Swapping residues in a nanobody against the sulfurtransferase TusA

Target, TusA: MKKIFEKKRNILDLRGLYCPDVVSSLRKTMRNIKNGDIILVISDDISIKQDIQYFCNFMGHNILDYHDKYIPFRYLLKRGSSTIT

Starting nanobody (VHH): QVQLVESGGGLVQAGGSLRLSCAASGFTVSTQAMYWYRQAPGKEREWVAAIYPRDGSTRYADSVKGRFTISRDNAKNTVYLQMNSLKPEDTAVYYCNVDIIDSDNSEPDYWGQGTQVTVSA

Co-folded model of the target and the binder:
Amino acid sequence: MKKIFEKKRNILDLRGLYCPDVVSSLRKTMRNIKNGDIILVISDDISIKQDIQYFCNFMGHNILDYHDKYIPFRYLLKRGSSTIT
Amino acid sequence: QVQLVESGGGLVQAGGSLRLSCAASGFTVSTQAMYWYRQAPGKEREWVAAIYPRDGSTRYADSVKGRFTISRDNAKNTVYLQMNSLKPEDTAVYYCNVDIIDSDNSEPDYWGQGTQVTVSA
């Protein structure tokens, strides 16, 4: 509730997408936001959790929070350094 | 504004079938992920099925896969749940849901009032 005062969040809604559209959408979106920007990634597929973890580790992004008990699953990411592209 | 009205519930014997309807207003069902949930007495609400806007692809909970089918009729702005081979454990109030994501985790989601499905042994 207290976090709703912020409206700078980017949103990537991946619900209903297939691979490779899921992967390409994530890569494109992260490229198009600035270092330090926050993005909310939404998916109904538990398997995307591994993709997000791998992607963030490889690219230097941070997973700030996630909610994966019930669909839609939500992952709050922070864009890190652009030195890893 | 956004409204969801479920209908089609009732009493049915095990092995029977029902079709639930969710009439939507205030938004276009083909542009949103749409969900069915159910809640049995004394249990937590559980997800049942989803239909997605792009190609109308669907997902199902394991407990209903192969027995339930979610669909939509865009002309009527309505989502359906076809329930076949019903079991007593399917007894629940069934809810239609849309989760319209605006900017953060606090944006409103919308629920219908629910329709009771009772499956007798």

The site on TusA combines strand residues N10, I11, L40, I42 and R74 with loop residues K7, K8, R9, R15, G16, D44, D45, Y70, I71 and P72. Numbering runs sequentially along each chain, without an antibody scheme. Every effect described here rests on how a predicted interface is rated, so structures and outcomes alike are computed, not measured. Each round modifies the incumbent, the best design so far, and is compared with it. All swaps are in the nanobody, which begins without a reliable pose.

Round 1. D99L, in CDR3, is expected to help and becomes the incumbent. A pose emerges with the leucine against target P72 and R74. Proline's ring and arginine's stem offer nonpolar surface, which probably suits leucine better than a carboxylate that is costly to bury.

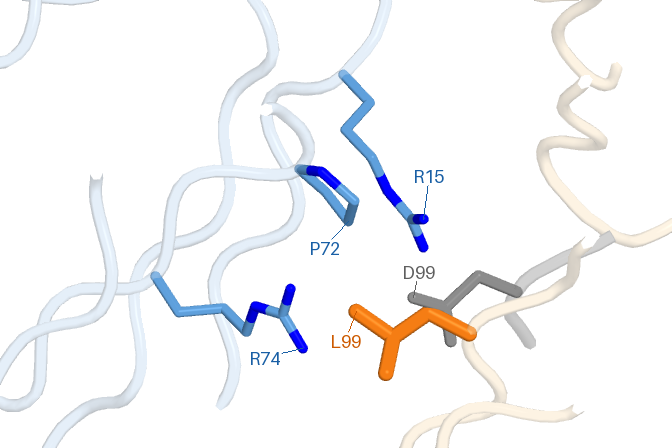
D99L near target R15, P72 and R74, with the old side chain gray, the new one orange and target residues blue. These views use one predicted model apiece and draw its polar contacts as dashes; the text follows the consensus of the predictions, so the two can differ.

Round 2. S103R, also in CDR3, is expected to make no real difference and is dropped. The serine grazes target R9 and I11, and the arginine only grazes R9, so the extra length finds no new partner.

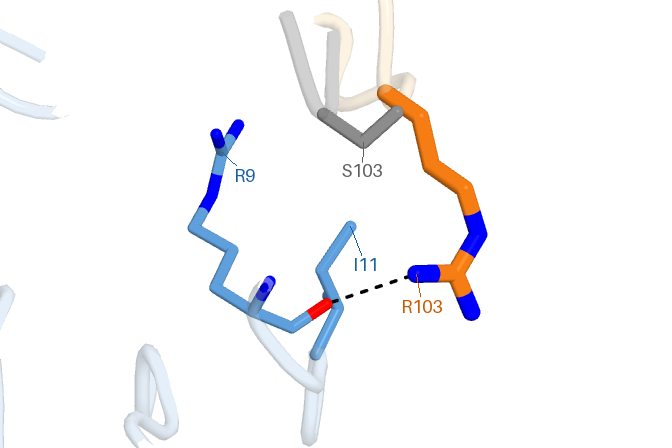
S103R with target R9 and I11.

Round 3. With E107N in CDR3, the prediction stays about level and the incumbent stands. The glutamate only brushes target R74, and the asparagine has no lasting contact. In this pose there seems to be little to lose.

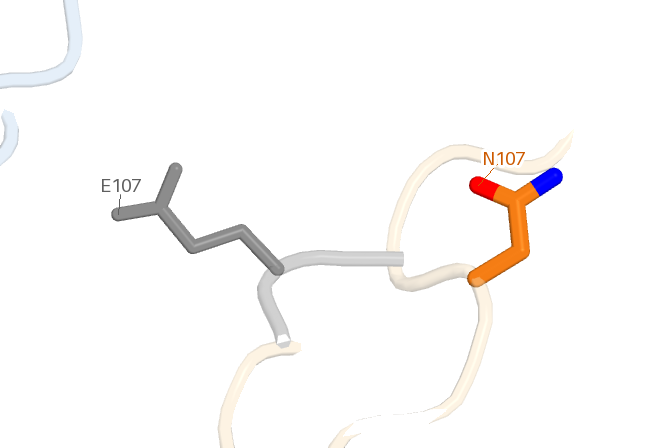
E107N, with the old binder laid onto the new pose and no target residue close enough to draw.

Round 4. S103D is expected to help, and it is kept. The aspartate merely skims target K8, in place of R9 and I11, but the pose shifts. Nanobody N105 now packs against target R9 and hydrogen bonds to its backbone, while the backbone of nanobody S106 also bonds to R9. The benefit looks indirect, perhaps from a short acid settling the loop beside this basic stretch.

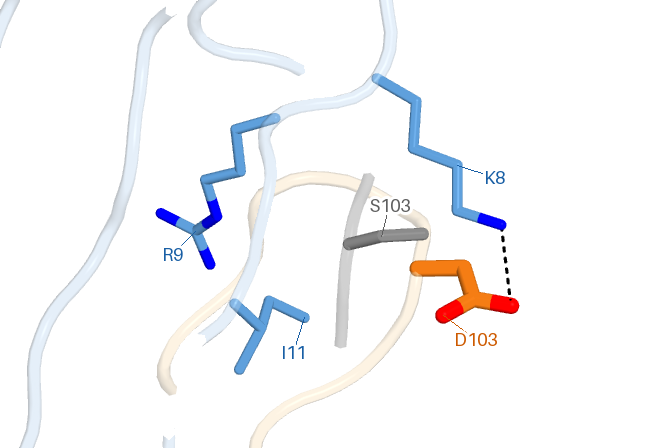
S103D with target K8, R9 and I11.

Round 5. D103E+D104N+D109N is expected to hurt and is discarded. Positions 103 and 104 touch the target only lightly, before and after. Neutralizing D109 removes its salt bridge to target R74, and nanobody S106 loses its bond to R9. The missing charge pair is a plausible cause, though it is not tested alone.

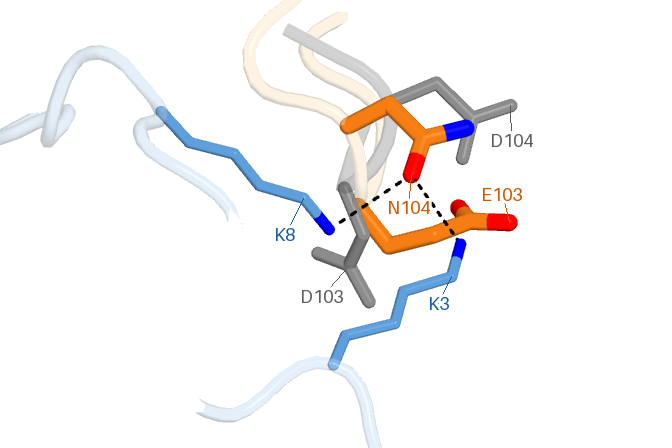
D104N and D103E with target K3 and K8, the old binder laid onto the new pose.

Round 6. For D55G+S106Y, the expectation is that the pair hurts, so neither is adopted. Position 55, in CDR2, has no steady contact either way. Y106 gives up the serine's backbone bond to target R9 and gains nothing, and nanobody N105 lets go of R9 too. That loosening of CDR3 may explain the decline.

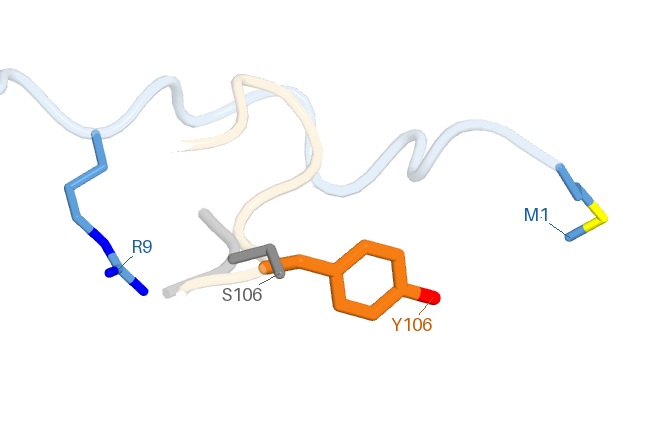
S106Y with target M1 and R9.

Round 7. Y52Q, in CDR2, is expected to hurt badly and is dropped. Glutamine keeps the hydrogen bond to target D44 and the contact with G16, but loses the ring's packing against R15 and D44. Nanobody L99 reaches target I42, yet N105 and S106 lose their hold on R9. Apparently the hydrogen bond is not enough without the broad aromatic face.

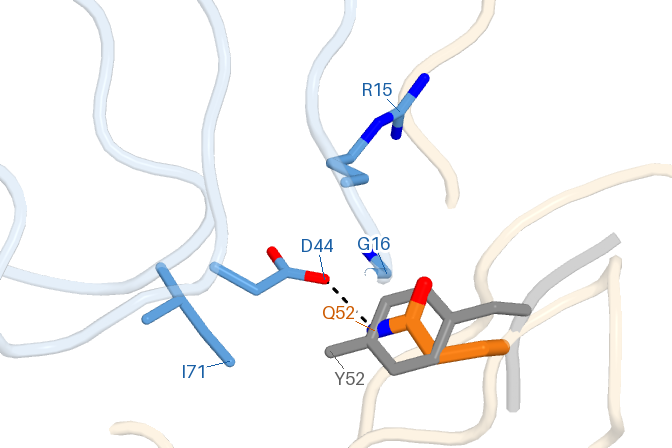
Y52Q with target R15, G16, D44 and I71.

Round 8. S106Y+P108E is expected to help, giving a new incumbent. Y106 trades the serine's bond to target R9 for packing on E6 and R9, plus hydrogen bonds to E6 and the K7 backbone. Nanobody D104 packs on target K8 and pairs backbone to backbone with R9, and L99 adds I42, while A33 slips off R15. Position 108 has no steady contact before or after. Since the same tyrosine finds no partner in round 6, removing the rigid proline may let it settle, but P108E is never tried alone.

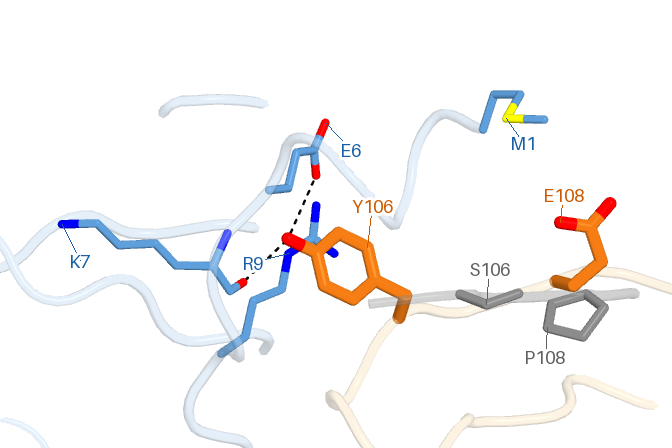
S106Y and P108E with target M1, E6, K7 and R9.

Round 9. Y35V, in CDR1, is expected to hurt severely and is set aside. The tyrosine hydrogen bonds to target D44 and lies against D44, I71 and P72. With valine, which has neither the reach nor the hydroxyl, no dependable pose remains. That suggests Y35 is an anchor.

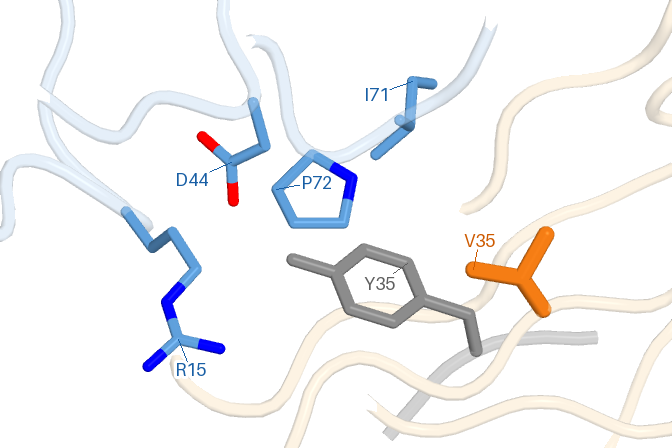
Y35V with target R15, D44, I71 and P72.

Round 10. R59L+N97Y+L99S is expected to hurt a great deal, and the incumbent stays. Position 59 still just brushes target D44, and Y97 packs more fully on P72. However, S99 surrenders the leucine's packing on I42, P72 and R74, leaving a backbone bond to R15. Nanobody Y37 and D104 lose their contacts, while new links from nanobody E44 to target Y70 and from E107 to R74 fail to compensate. Losing the leucine is a likely contributor.

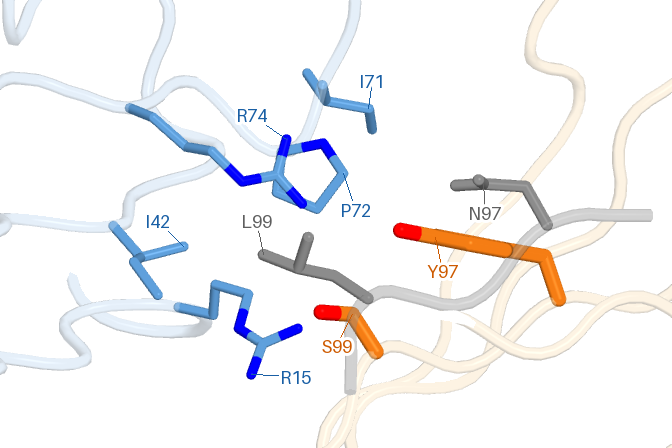
L99S and N97Y with target R15, I42, I71, P72 and R74.

Round 11. L99I is expected to hurt sharply and is not kept. Isoleucine retains target P72 and makes a backbone bond to R15, but misses I42 and R74. Nanobody Y35, Y37 and I101 lose packing on P72, Y70 and I42 respectively, despite new polar contacts from Y35 and E107. Both side chains are equally large and nonpolar, so shape probably matters: branching next to the backbone seems to fit poorly.

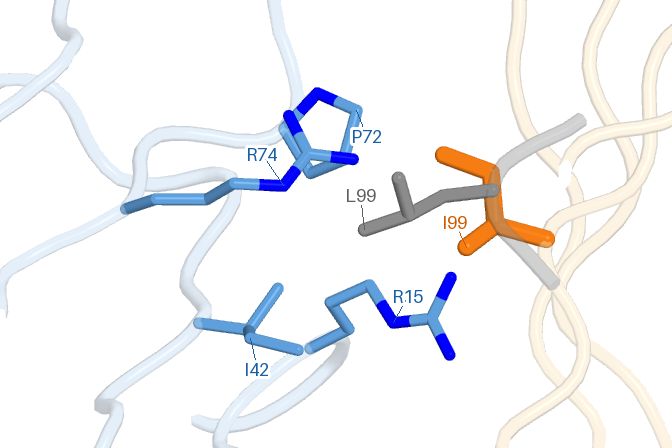
L99I with target R15, I42, P72 and R74.

Round 12. The pair Y52R+D104Y is expected to hurt and is dropped. Y104 preserves the aspartate's contacts with target K8 and R9. R52 keeps only G16, losing R15 and D44, while nanobody Y35 loses packing on D44 and Y106 its bond to K7. Together with round 7, this points toward the missing ring at 52.

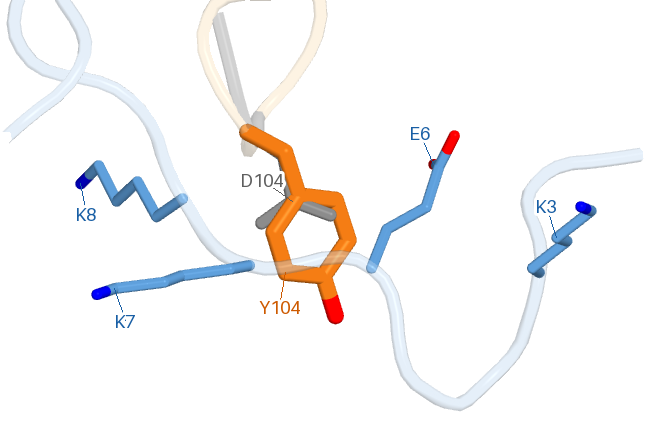
D104Y with target K3, E6, K7 and K8.

Round 13. D103E+N105Q is expected to hurt considerably, leaving the incumbent in place. E103 drifts from target K8, and Q105 bonds to the backbone of I11 instead of R9. Nanobody Y35 and L99 gain bonds to R15 and R59 meets D45, but packing on P72, Y70 and R74 is lost. Each swap adds just one methylene, which may be enough to move the loop out of register.

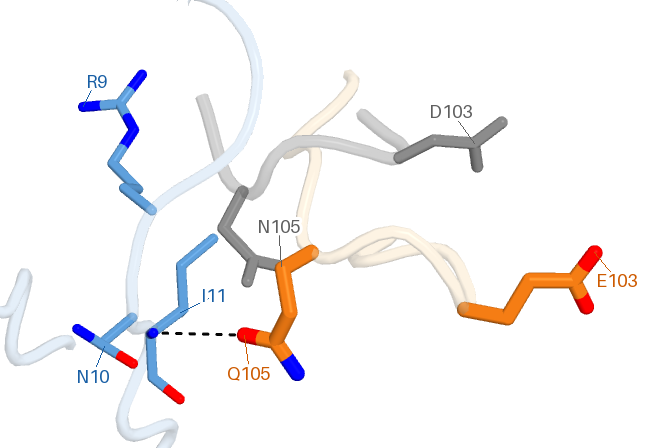
N105Q and D103E with target R9, N10 and I11.

Round 14. Q32D+D55G+G56D, spanning CDR1 and CDR2, is expected to help, and all three carry forward. None of these positions holds a steady contact before or after. Nanobody Y35 gains a hydrogen bond to target R15, but that bond also appears in rounds 11 and 13, so the contacts do not really explain the gain.

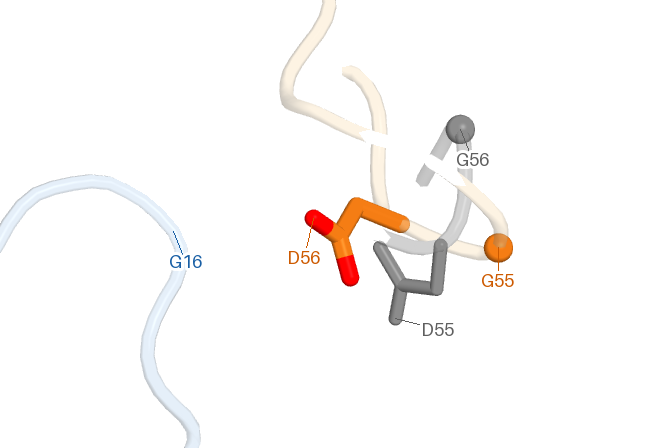
D55G and G56D with target G16.

Round 15. N105R+Y106N+D109E is expected to hurt heavily and is discarded. R105 makes plenty of contacts, with target K8, R9 and I11. However, N106 loses the tyrosine's bond to K7 and barely reaches R9, and E109 loses the salt bridge to R74. Nanobody D104 releases K8 and R9, and E107 leaves R74. One well-connected residue apparently cannot offset losses along the loop.

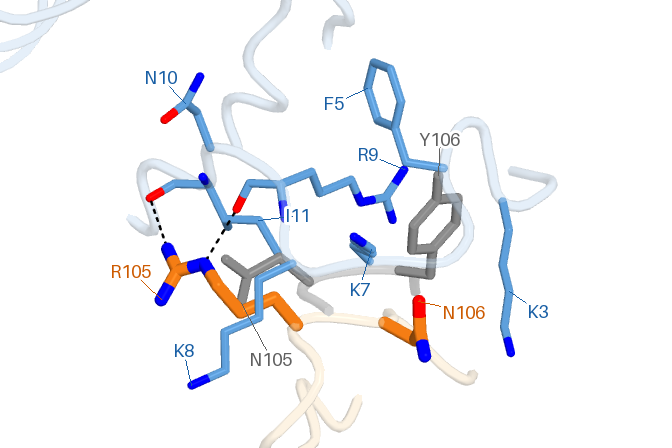
N105R and Y106N with target K3, F5, K7, K8, R9, N10 and I11.

Round 16. A33I+D103Y is expected to hurt greatly, and neither is kept. I33 packs on target R15, which the alanine only skims, while Y103 loses the light touch on K8. Nanobody Y52 comes off R15, and L99 moves onto it, abandoning P72 and R74. Crowding at 33 may displace both, though the swap at 103 could contribute.

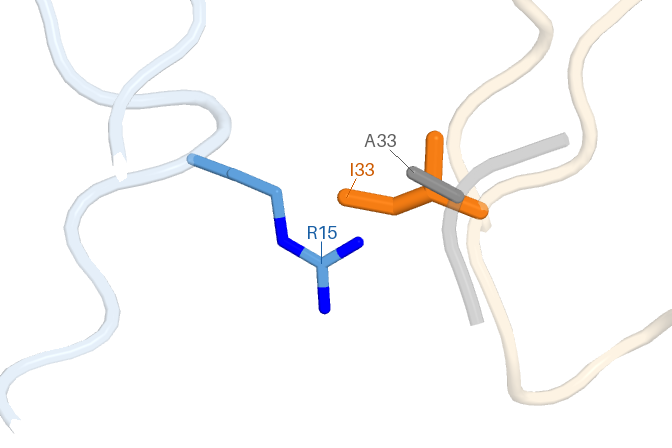
A33I with target R15.

The best design is the round 14 incumbent, carrying Q32D+D55G+G56D+D99L+S103D+S106Y+P108E. It is predicted to be far better than the start, with moderate confidence in its interface.

Final nanobody: QVQLVESGGGLVQAGGSLRLSCAASGFTVSTDAMYWYRQAPGKEREWVAAIYPRGDSTRYADSVKGRFTISRDNAKNTVYLQMNSLKPEDTAVYYCNVLIIDDDNYEEDYWGQGTQVTVSA

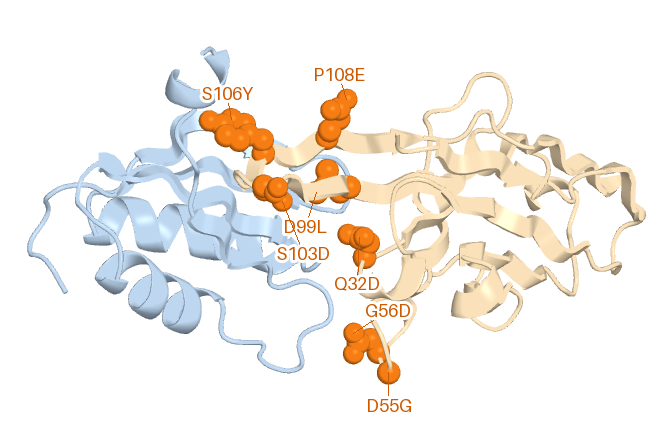
The final complex, with the target pale blue, the binder pale orange and side chains that differ from the start as orange spheres.

So what does TusA want? The predictions favor tyrosines at nanobody 35 and 52, combining ring packing with hydrogen bonds to target D44, and leucine at 99 against target I42, P72 and R74. Nanobody I101 extends that nonpolar patch over I11 and I42, while framework Y37 and W47 cover Y70 and I71.

Along target K7 to I11, they favor a CDR3 with a short acid at 103, backbone pairing at 104, asparagine at 105, and tyrosine at 106 accompanied by P108E. Nanobody E107 and D109 supply salt bridges to target R9 and R74.

The predictions argue against replacing either anchoring tyrosine or putting isoleucine at 99. On weaker evidence from combined swaps, they also disfavor serine at 99, bulk at 33, longer side chains at 103 and 105, and changing D109. Be wary of a new contact with target R15 when it costs the packing around P72 and R74.